# Side-chain swaps in a nanobody against a HypC/HybG/HupF family chaperone

The nanobody covered a patch formed by a short stretch of strand and neighbouring loops, where aliphatic side chains lay among acidic residues and lysines. The target was a HypC/HybG/HupF family hydrogenase formation chaperone from the TACK group, and the sequence used may be one domain of it.

Target sequence: MCLAVPAKVVEIVGDSAKVDFGSGVLREVNIALLEKVEKGNYVLVHAGYAIQLLDEKEAEETLRLWRELLEEAEIVGVEKDED

Starting nanobody: DVQLVESGGGLVQAGGSLRVSCAASGRTDSIITMGWFRQAPGKEREFVAAIKWVGGTTYYADSVKGRFTISRDSAKNTVYLQMNSLKPEDTAVYYCAASEVYSNNKGRRADDYDYWGQGTQVTVSS

Predicted structure:
Amino acid sequence: MCLAVPAKVVEIVGDSAKVDFGSGVLREVNIALLEKVEKGNYVLVHAGYAIQLLDEKEAEETLRLWRELLEEAEIVGVEKDED
Amino acid sequence: DVQLVESGGGLVQAGGSLRVSCAASGRTDSIITMGWFRQAPGKEREFVAAIKWVGGTTYYADSVKGRFTISRDSAKNTVYLQMNSLKPEDTAVYYCAASEVYSNNKGRRADDYDYWGQGTQVTVSS
Repeated sequence: MCLAVPAKVVEIVGDSAKVDFGSGVLREVNIALLEKVEKGNYVLVHAGYAIQLLDEKEAEETLRLWRELLEEAEIVGVEKDED
Repeated sequence: DVQLVESGGGLVQAGGSLRVSCAASGRTDSIITMGWFRQAPGKEREFVAAIKWVGGTTYYADSVKGRFTISRDSAKNTVYLQMNSLKPEDTAVYYCAASEVYSNNKGRRADDYDYWGQGTQVTVSS
């Protein structure tokens, strides 16, 4: 299972960003693997790192697919490797 | 959308100190990094120092470490470069720059900066 999760960059602090995975709750991830990032970009997050910058089309498609996945999982239950 | 105005340049004797300032105006809430670069006649523009606007992390060129200090006053949208123990080799036009984009190059590459000031001359006499 792919563990890379799409998120929107809300705030940049040093080499980290506060990102929104869609709930409005912000989590901090490391962005130093990416050459360039700006507020409002979408990124794929894995293991606390932003690993890929998404363009607008990729972000829209990725978020749509993740939303569909979560709706199909319904109750509890997207199996995630998160704490 | 961001305007940068440097000030504080001038003539100073070797061993002396000088502080240059860069005031940012316009859409300043989008700034992520500000930096200082310098260019001596006949040379390429070179990195001097940078500061992350949020968090305040600073980076310096090896040639100025221990002598120069970059700082900010976020209330005035102003960045300072305090230059101590000046040498004739520090003679250059000093440019302030600002970036709205995070770069993993620690602010060292001029190509990563979106806005530039007109420069202020610093001349160090022996």

Every structure and every effect on binding was computed from modelled interfaces, and none was measured. Residues were numbered sequentially along each chain, without an antibody numbering scheme. All swaps were made in the nanobody, and each mutant was compared with the template, meaning the best design up to that point.

Mutant 1. Swapping Asp29 to Pro, Glu100 to Asp and Tyr102 to Ser weakened predicted binding, and the complex could not be modelled with confidence. In the template, Tyr102 of CDR3 lay against target Ile12, Asp15, Ile31, Ala32 and Val37, hydrogen-bonded to Asp15 and formed a backbone-to-backbone bond with Val37. Asp29 and Glu100 only grazed target Lys39 and Glu38, respectively. Loss of the ring was the likeliest cause, although the swaps were not separated here.

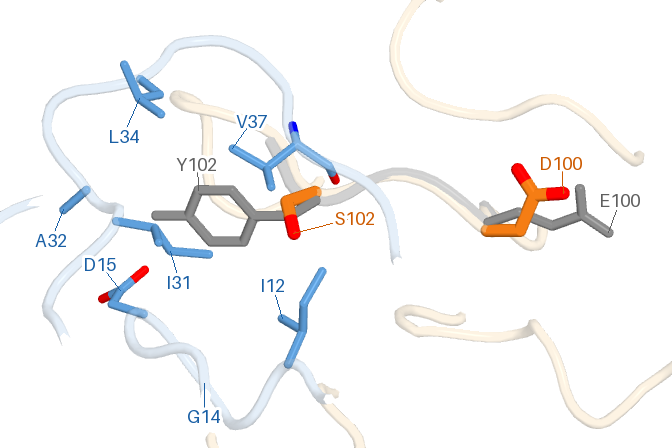
Tyr102 to Ser and Glu100 to Asp on the template's pose, with old side chains gray, new ones orange and target residues, including Ile12, Asp15, Ile31 and Val37, blue. These views use one predicted model apiece and draw its polar contacts as dashes; a bond that most other predictions lack is treated as absent in the text.

Mutant 2. Val54 to Ala, Val101 to Thr and Asn104 to Ser together gave a poorer predicted binder with no reliable pose. Val54 of CDR2 had rested on target Val13, and Val101 of CDR3 on target Lys36 and Glu38. Asn104, also in CDR3, had hydrogen-bonded to the backbone of target Ala32, Leu34 and Glu35. Each swap shortened a contacting side chain or made it more polar, so any could have contributed.

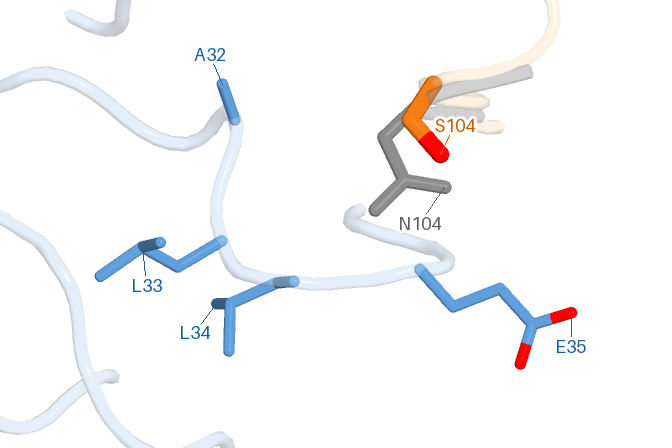
Asn104 to Ser beside target Ala32, Leu33, Leu34 and Glu35.

Mutant 3. With Ile32 to Tyr, Lys52 to Gln and Asn104 to Tyr, predicted binding was weaker and the nanobody's placement uncertain. Ile32 of CDR1 had packed against target Ile12, and Lys52 of CDR2 against target Gly14. The new rings may have crowded the interface, and tyrosine was unlikely to reproduce the hydrogen bonds of the compact Asn104 amide.

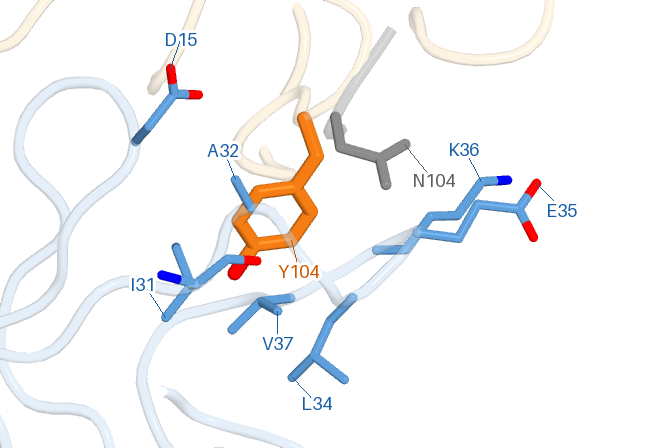
Asn104 to Tyr on the template's pose, near target Asp15 and the stretch that includes Ala32, Leu34 and Glu35.

Mutant 4. The combination of Glu100 to Asn, Tyr102 to Pro and Asp111 to Ser was a poorer predicted binder, and no dependable pose emerged. Glu100 had made only marginal contact, and Asp111 none that persisted. Proline at 102 removed both the aromatic ring and the backbone NH, plausibly disrupting the packing and the main-chain pairing with target Val37.

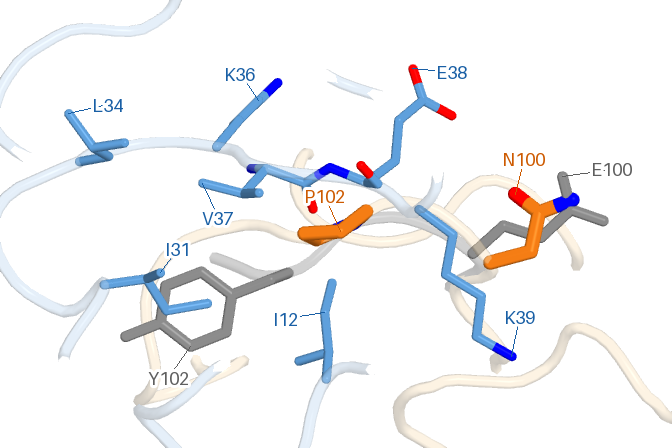
Tyr102 to Pro and Glu100 to Asn on the template's pose, with target residues including Ile12, Ile31, Val37 and Glu38.

Mutant 5. Val101 to Leu, Asp111 to Glu and Asp112 to Asn led to weaker predicted binding, without a trustworthy model of the complex. Asp112 of CDR3 had formed a salt bridge with target Lys36, which a neutral amide could not maintain. Leucine might also have fitted less well between target Lys36 and Glu38, and these effects could not be told apart.

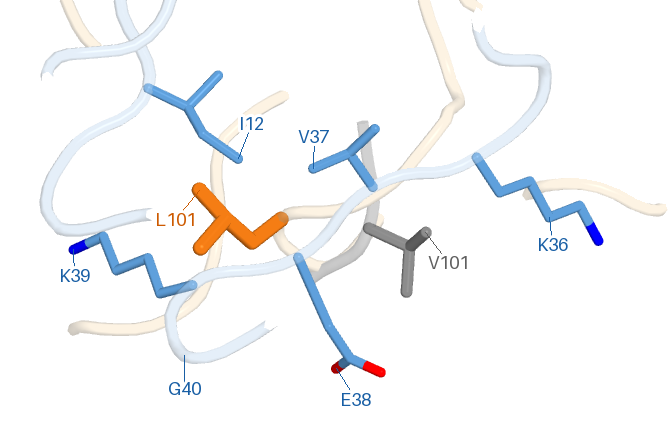
Val101 to Leu on the template's pose, beside target Ile12 and Lys36 through Gly40.

Mutant 6. Predicted binding was weaker after swapping Ser103 to Pro, Asp111 to Ser and Asp112 to Ser, and the pose was unresolved. The charge that had paired with target Lys36 was again removed. Ser103 had only brushed target Glu35, but a proline there may have distorted the backbone between nanobody Tyr102 and Asn104.

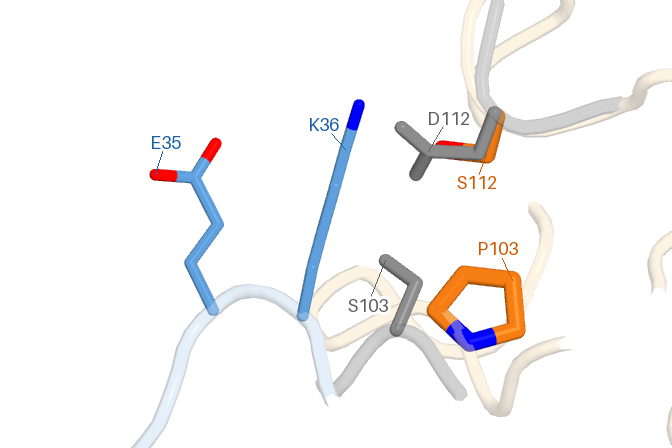
Asp112 to Ser and Ser103 to Pro on the template's pose, with target Glu35 and Lys36.

Mutant 7. Asn104 to Ala alone made a poorer predicted binder that could not be confidently positioned. Alanine kept the main-chain groups that had paired with target Glu35, but lacked the amide that had reached the backbone of target Ala32 and Leu34. Together with the serine and tyrosine mutants, this suggested that the site favored a polar group of asparagine's reach and shape.

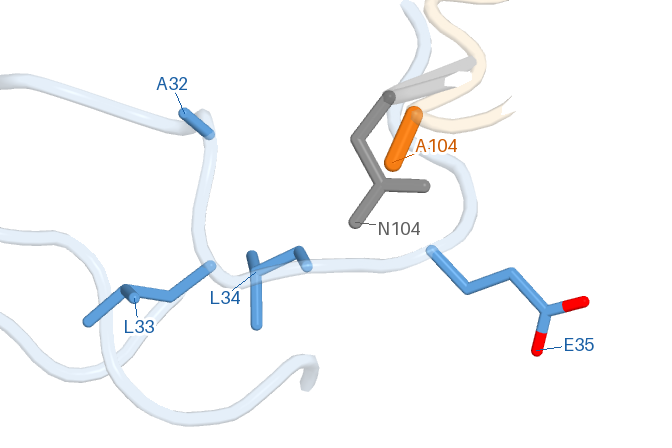
Asn104 to Ala next to target Ala32, Leu33, Leu34 and Glu35.

Mutant 8. Lys52 to Asn gave a better predicted binder. Both side chains packed against target Gly14, so the contacts did not explain the gain. A short, neutral residue may have sat more easily against this glycine than a long, charged one. The mutant became the template.

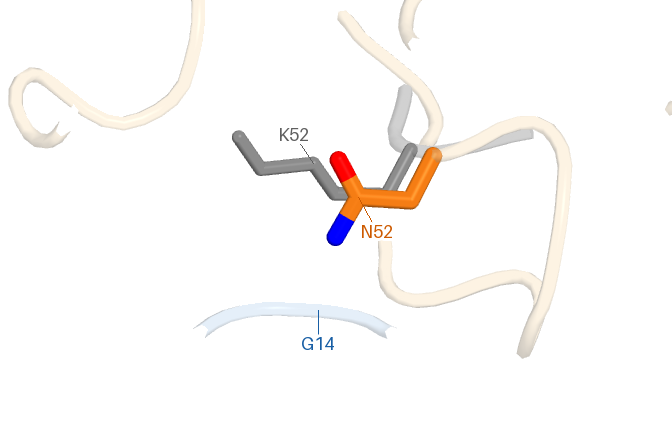
Lys52 to Asn facing target Gly14.

Mutant 9. Ser30 to Asn left predicted binding essentially unchanged. The serine, in CDR1, had no stable contact with the target, and asparagine just reached target Lys39. This peripheral touch apparently added little, and the swap was not kept.

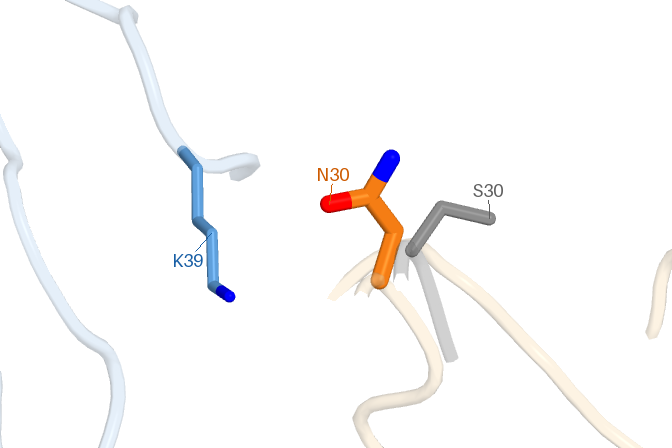
Ser30 to Asn near target Lys39.

Mutant 10. Gly55 to Pro produced a much poorer predicted binder, for which no credible pose was found. The glycine, in CDR2, had scarcely touched target Val13, so lost packing was an unlikely cause. Proline sharply restricts the backbone and may have imposed a loop shape that did not suit the rest of this template's interface.

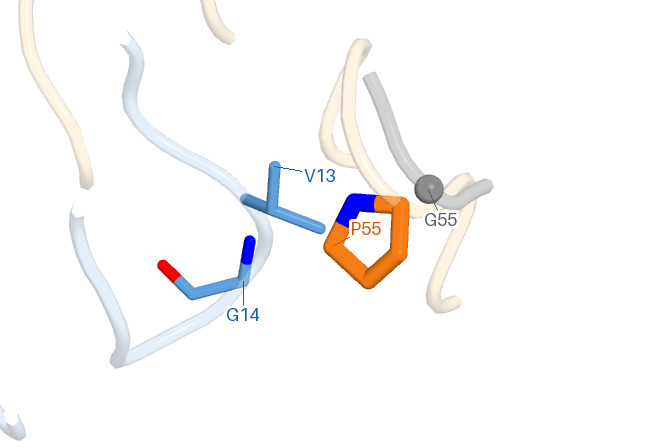
Gly55 to Pro on the template's pose, beside target Val13 and Gly14.

Mutant 11. After Glu100 to Asp, predicted binding was about the same. The glutamate had no steady partner in this template, and the aspartate only skimmed target Glu38. The charge was conserved and the position seemed marginal, which made this swap an unlikely cause of the loss in mutant 1. It was not carried forward.

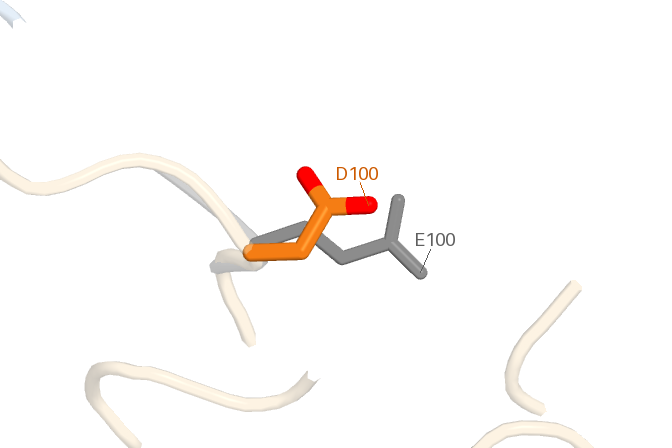
Glu100 to Asp, with no target residue near enough to be drawn.

Mutant 12. Tyr102 to Ser, now on its own, made predicted binding far weaker and left the pose undetermined. Serine retained a hydroxyl but was too short to span the nonpolar surface of target Ile12, Ile31, Ala32 and Val37, and probably could not reach target Asp15. The result pointed to a large side chain at 102 as a principal anchor.

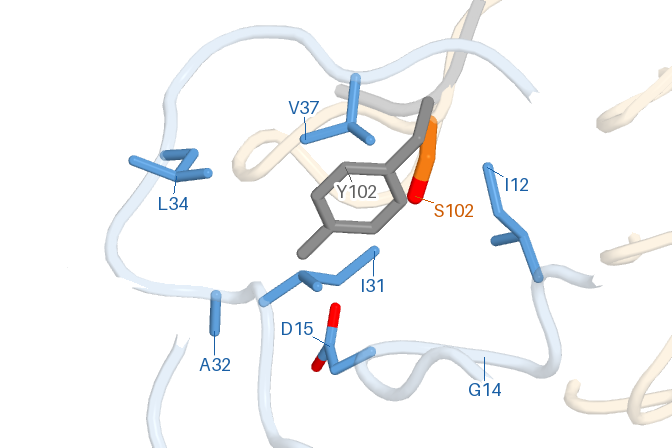
Tyr102 to Ser on the template's pose, among target residues including Ile12, Asp15, Ile31, Ala32 and Val37.

Mutant 13. Gly55 to Asp was a poorer predicted binder. A faint contact with target Val13 gave way to an equally faint one with target Gly14. The carboxylate gained no partner and, like the proline in mutant 10, may have constrained CDR2 without compensation elsewhere. The template kept its glycine.

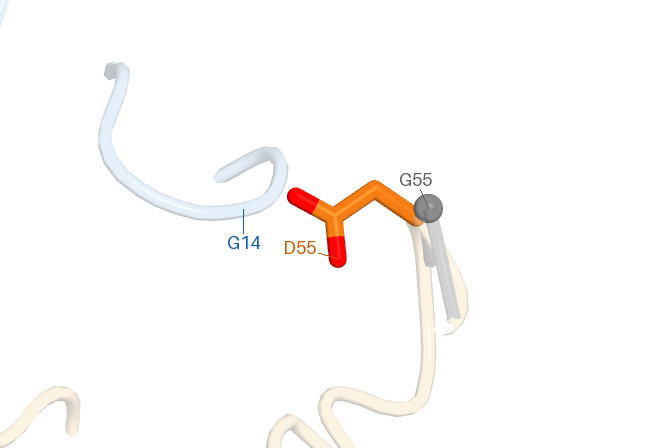
Lys-free view aside, Gly55 to Asp is shown near target Gly14, with the template laid onto the mutant's pose.

Mutant 14. Predicted binding became stronger with Lys106 to His. The lysine, in CDR3, had made no lasting contact, whereas histidine packed against target Asp15 and hydrogen-bonded to it. The shorter, more rigid imidazole seemed better placed to engage that carboxylate than the flexible lysine, despite the latter's complementary charge. This mutant, carrying Asn52 and His106, became the template.

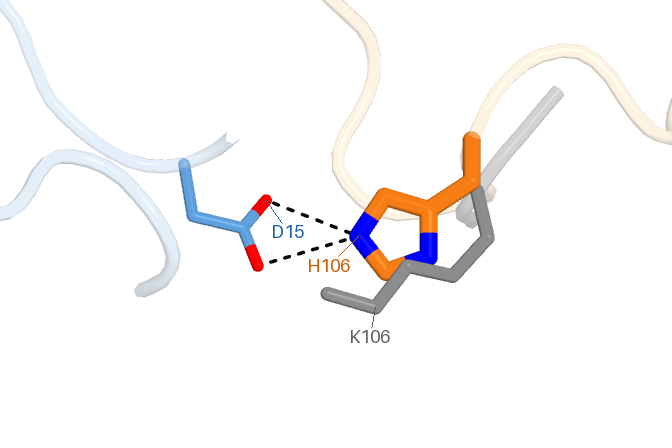
Lys106 to His beside target Asp15.

Mutant 15. Asp29 to Tyr resulted in a far poorer predicted binder, with no convincing placement on the target. In this template, the backbone of Asp29 hydrogen-bonded to target Lys39. Tyrosine could in principle have kept a backbone bond, so the effect may have been indirect, through a reshaped CDR1 or the loss of a negative charge near that lysine.

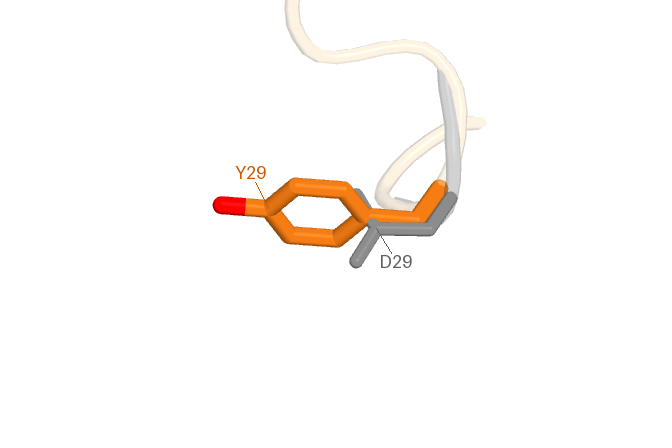
Asp29 to Tyr on the template's pose, where no target residue lies close enough to be drawn.

Mutant 16. Gly55 to Pro, Tyr102 to Trp and Ser103 to His together yielded a better predicted binder. Trp102 kept the template tyrosine's contacts, added packing against target Ala32 and Lys36, and hydrogen-bonded to the backbone of target Gly14. His103 lay against target Lys36, where serine had only brushed target Glu35. Pro55 packed on target Val13, and nanobody Val54 gained a main-chain bond with target Gly14. In exchange, Asn104 lost its bond and packing with target Ala32, and Asp112 lost its salt bridge to target Lys36. No swap could be credited individually, but the contrast with mutant 10 suggested that proline's effect depended on the accompanying residues. All three entered the template.

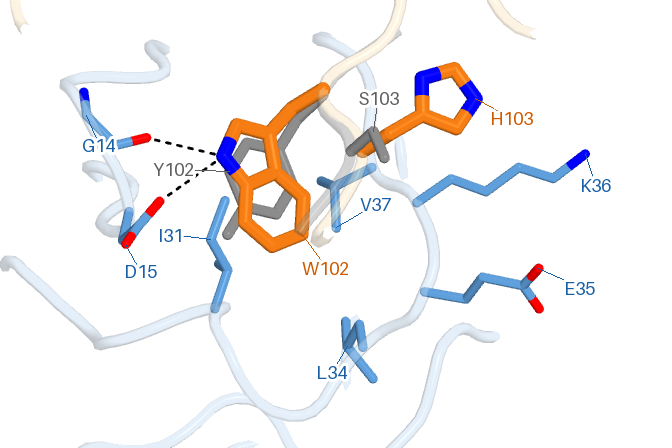
Tyr102 to Trp and Ser103 to His with target residues including Gly14, Asp15, Ile31, Lys36 and Val37.

Mutant 17. Ser30 to Asn, applied to the new template, made no appreciable difference to predicted binding. As before, a serine without steady contacts became an asparagine that grazed target Lys39. The position appeared to remain peripheral, and serine was retained.

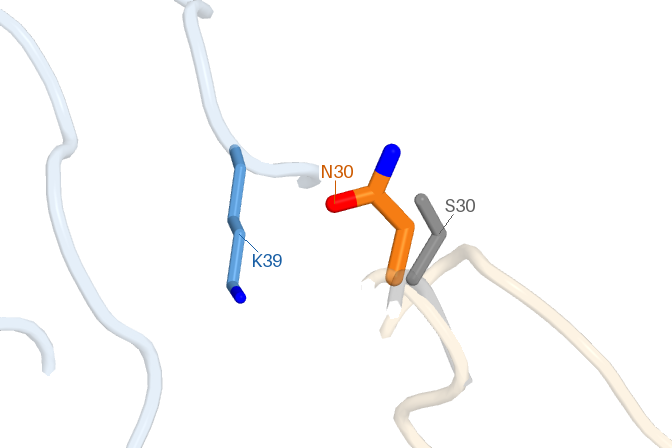
Ser30 to Asn alongside target Lys39.

Mutant 18. Pro55 to Val caused much weaker predicted binding, and the complex no longer had a well-defined pose. Proline had packed against target Val13. Valine is similar in size and also nonpolar, so hydrophobicity alone did not appear sufficient. In this template, the proline ring may have held CDR2 in the shape that let Val54 pair with target Gly14. The swap was discarded.

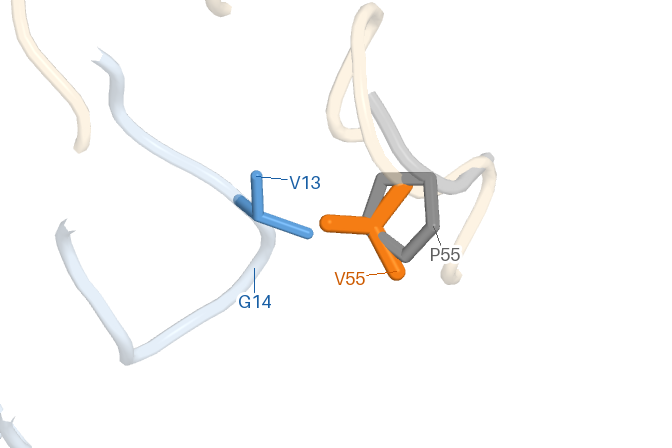
Pro55 to Val on the template's pose, next to target Val13 and Gly14.

The best design overall was mutant 16, which carried Lys52 to Asn, Gly55 to Pro, Tyr102 to Trp, Ser103 to His and Lys106 to His. It was a far better predicted binder than the starting nanobody, although its interface was modelled with only moderate confidence.

Final nanobody: DVQLVESGGGLVQAGGSLRVSCAASGRTDSIITMGWFRQAPGKEREFVAAINWVPGTTYYADSVKGRFTISRDSAKNTVYLQMNSLKPEDTAVYYCAASEVWHNNHGRRADDYDYWGQGTQVTVSS

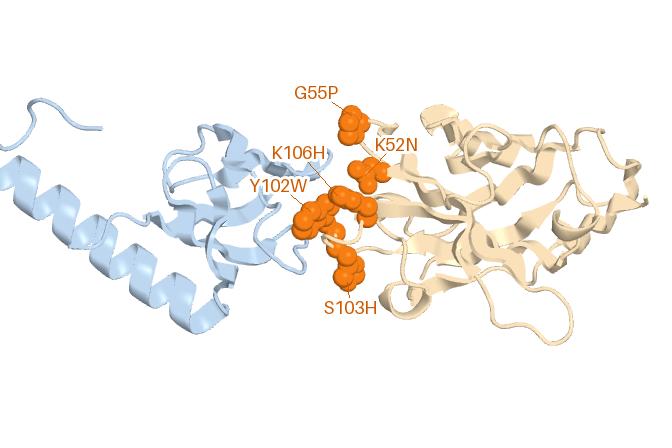
The whole final complex, with the target pale blue, the nanobody pale orange and side chains that differ from the start as orange spheres.

The predictions favored an interface carried mainly by CDR3. Nanobody position 102 called for a large aromatic side chain that covered target Ile12, Ile31 and Val37 and hydrogen-bonded to target Asp15. Asparagine was preferred at 104, against the backbone of target Leu34 and Glu35, and histidine at 106, as a second partner for target Asp15. Val101 and His103 lay against target Lys36, though neither was tested alone. Along the target strand, nanobody Ile32 met Ile12, while nanobody Val54 and Pro55 met Val13. Asparagine was favored over lysine at 52, and aspartate over tyrosine at 29.

The predictions argued against serine at 102, alanine at 104, and aspartate or valine at 55. Proline at 55 was favored only in the company of Trp102, His103 and His106. Modest swaps at 30 and 100 offered no predicted gain, and the final design did without the salt bridge from Asp112. On the whole, the modelled surface favored aromatic packing and well-placed hydrogen bonds, many of them to the target's backbone.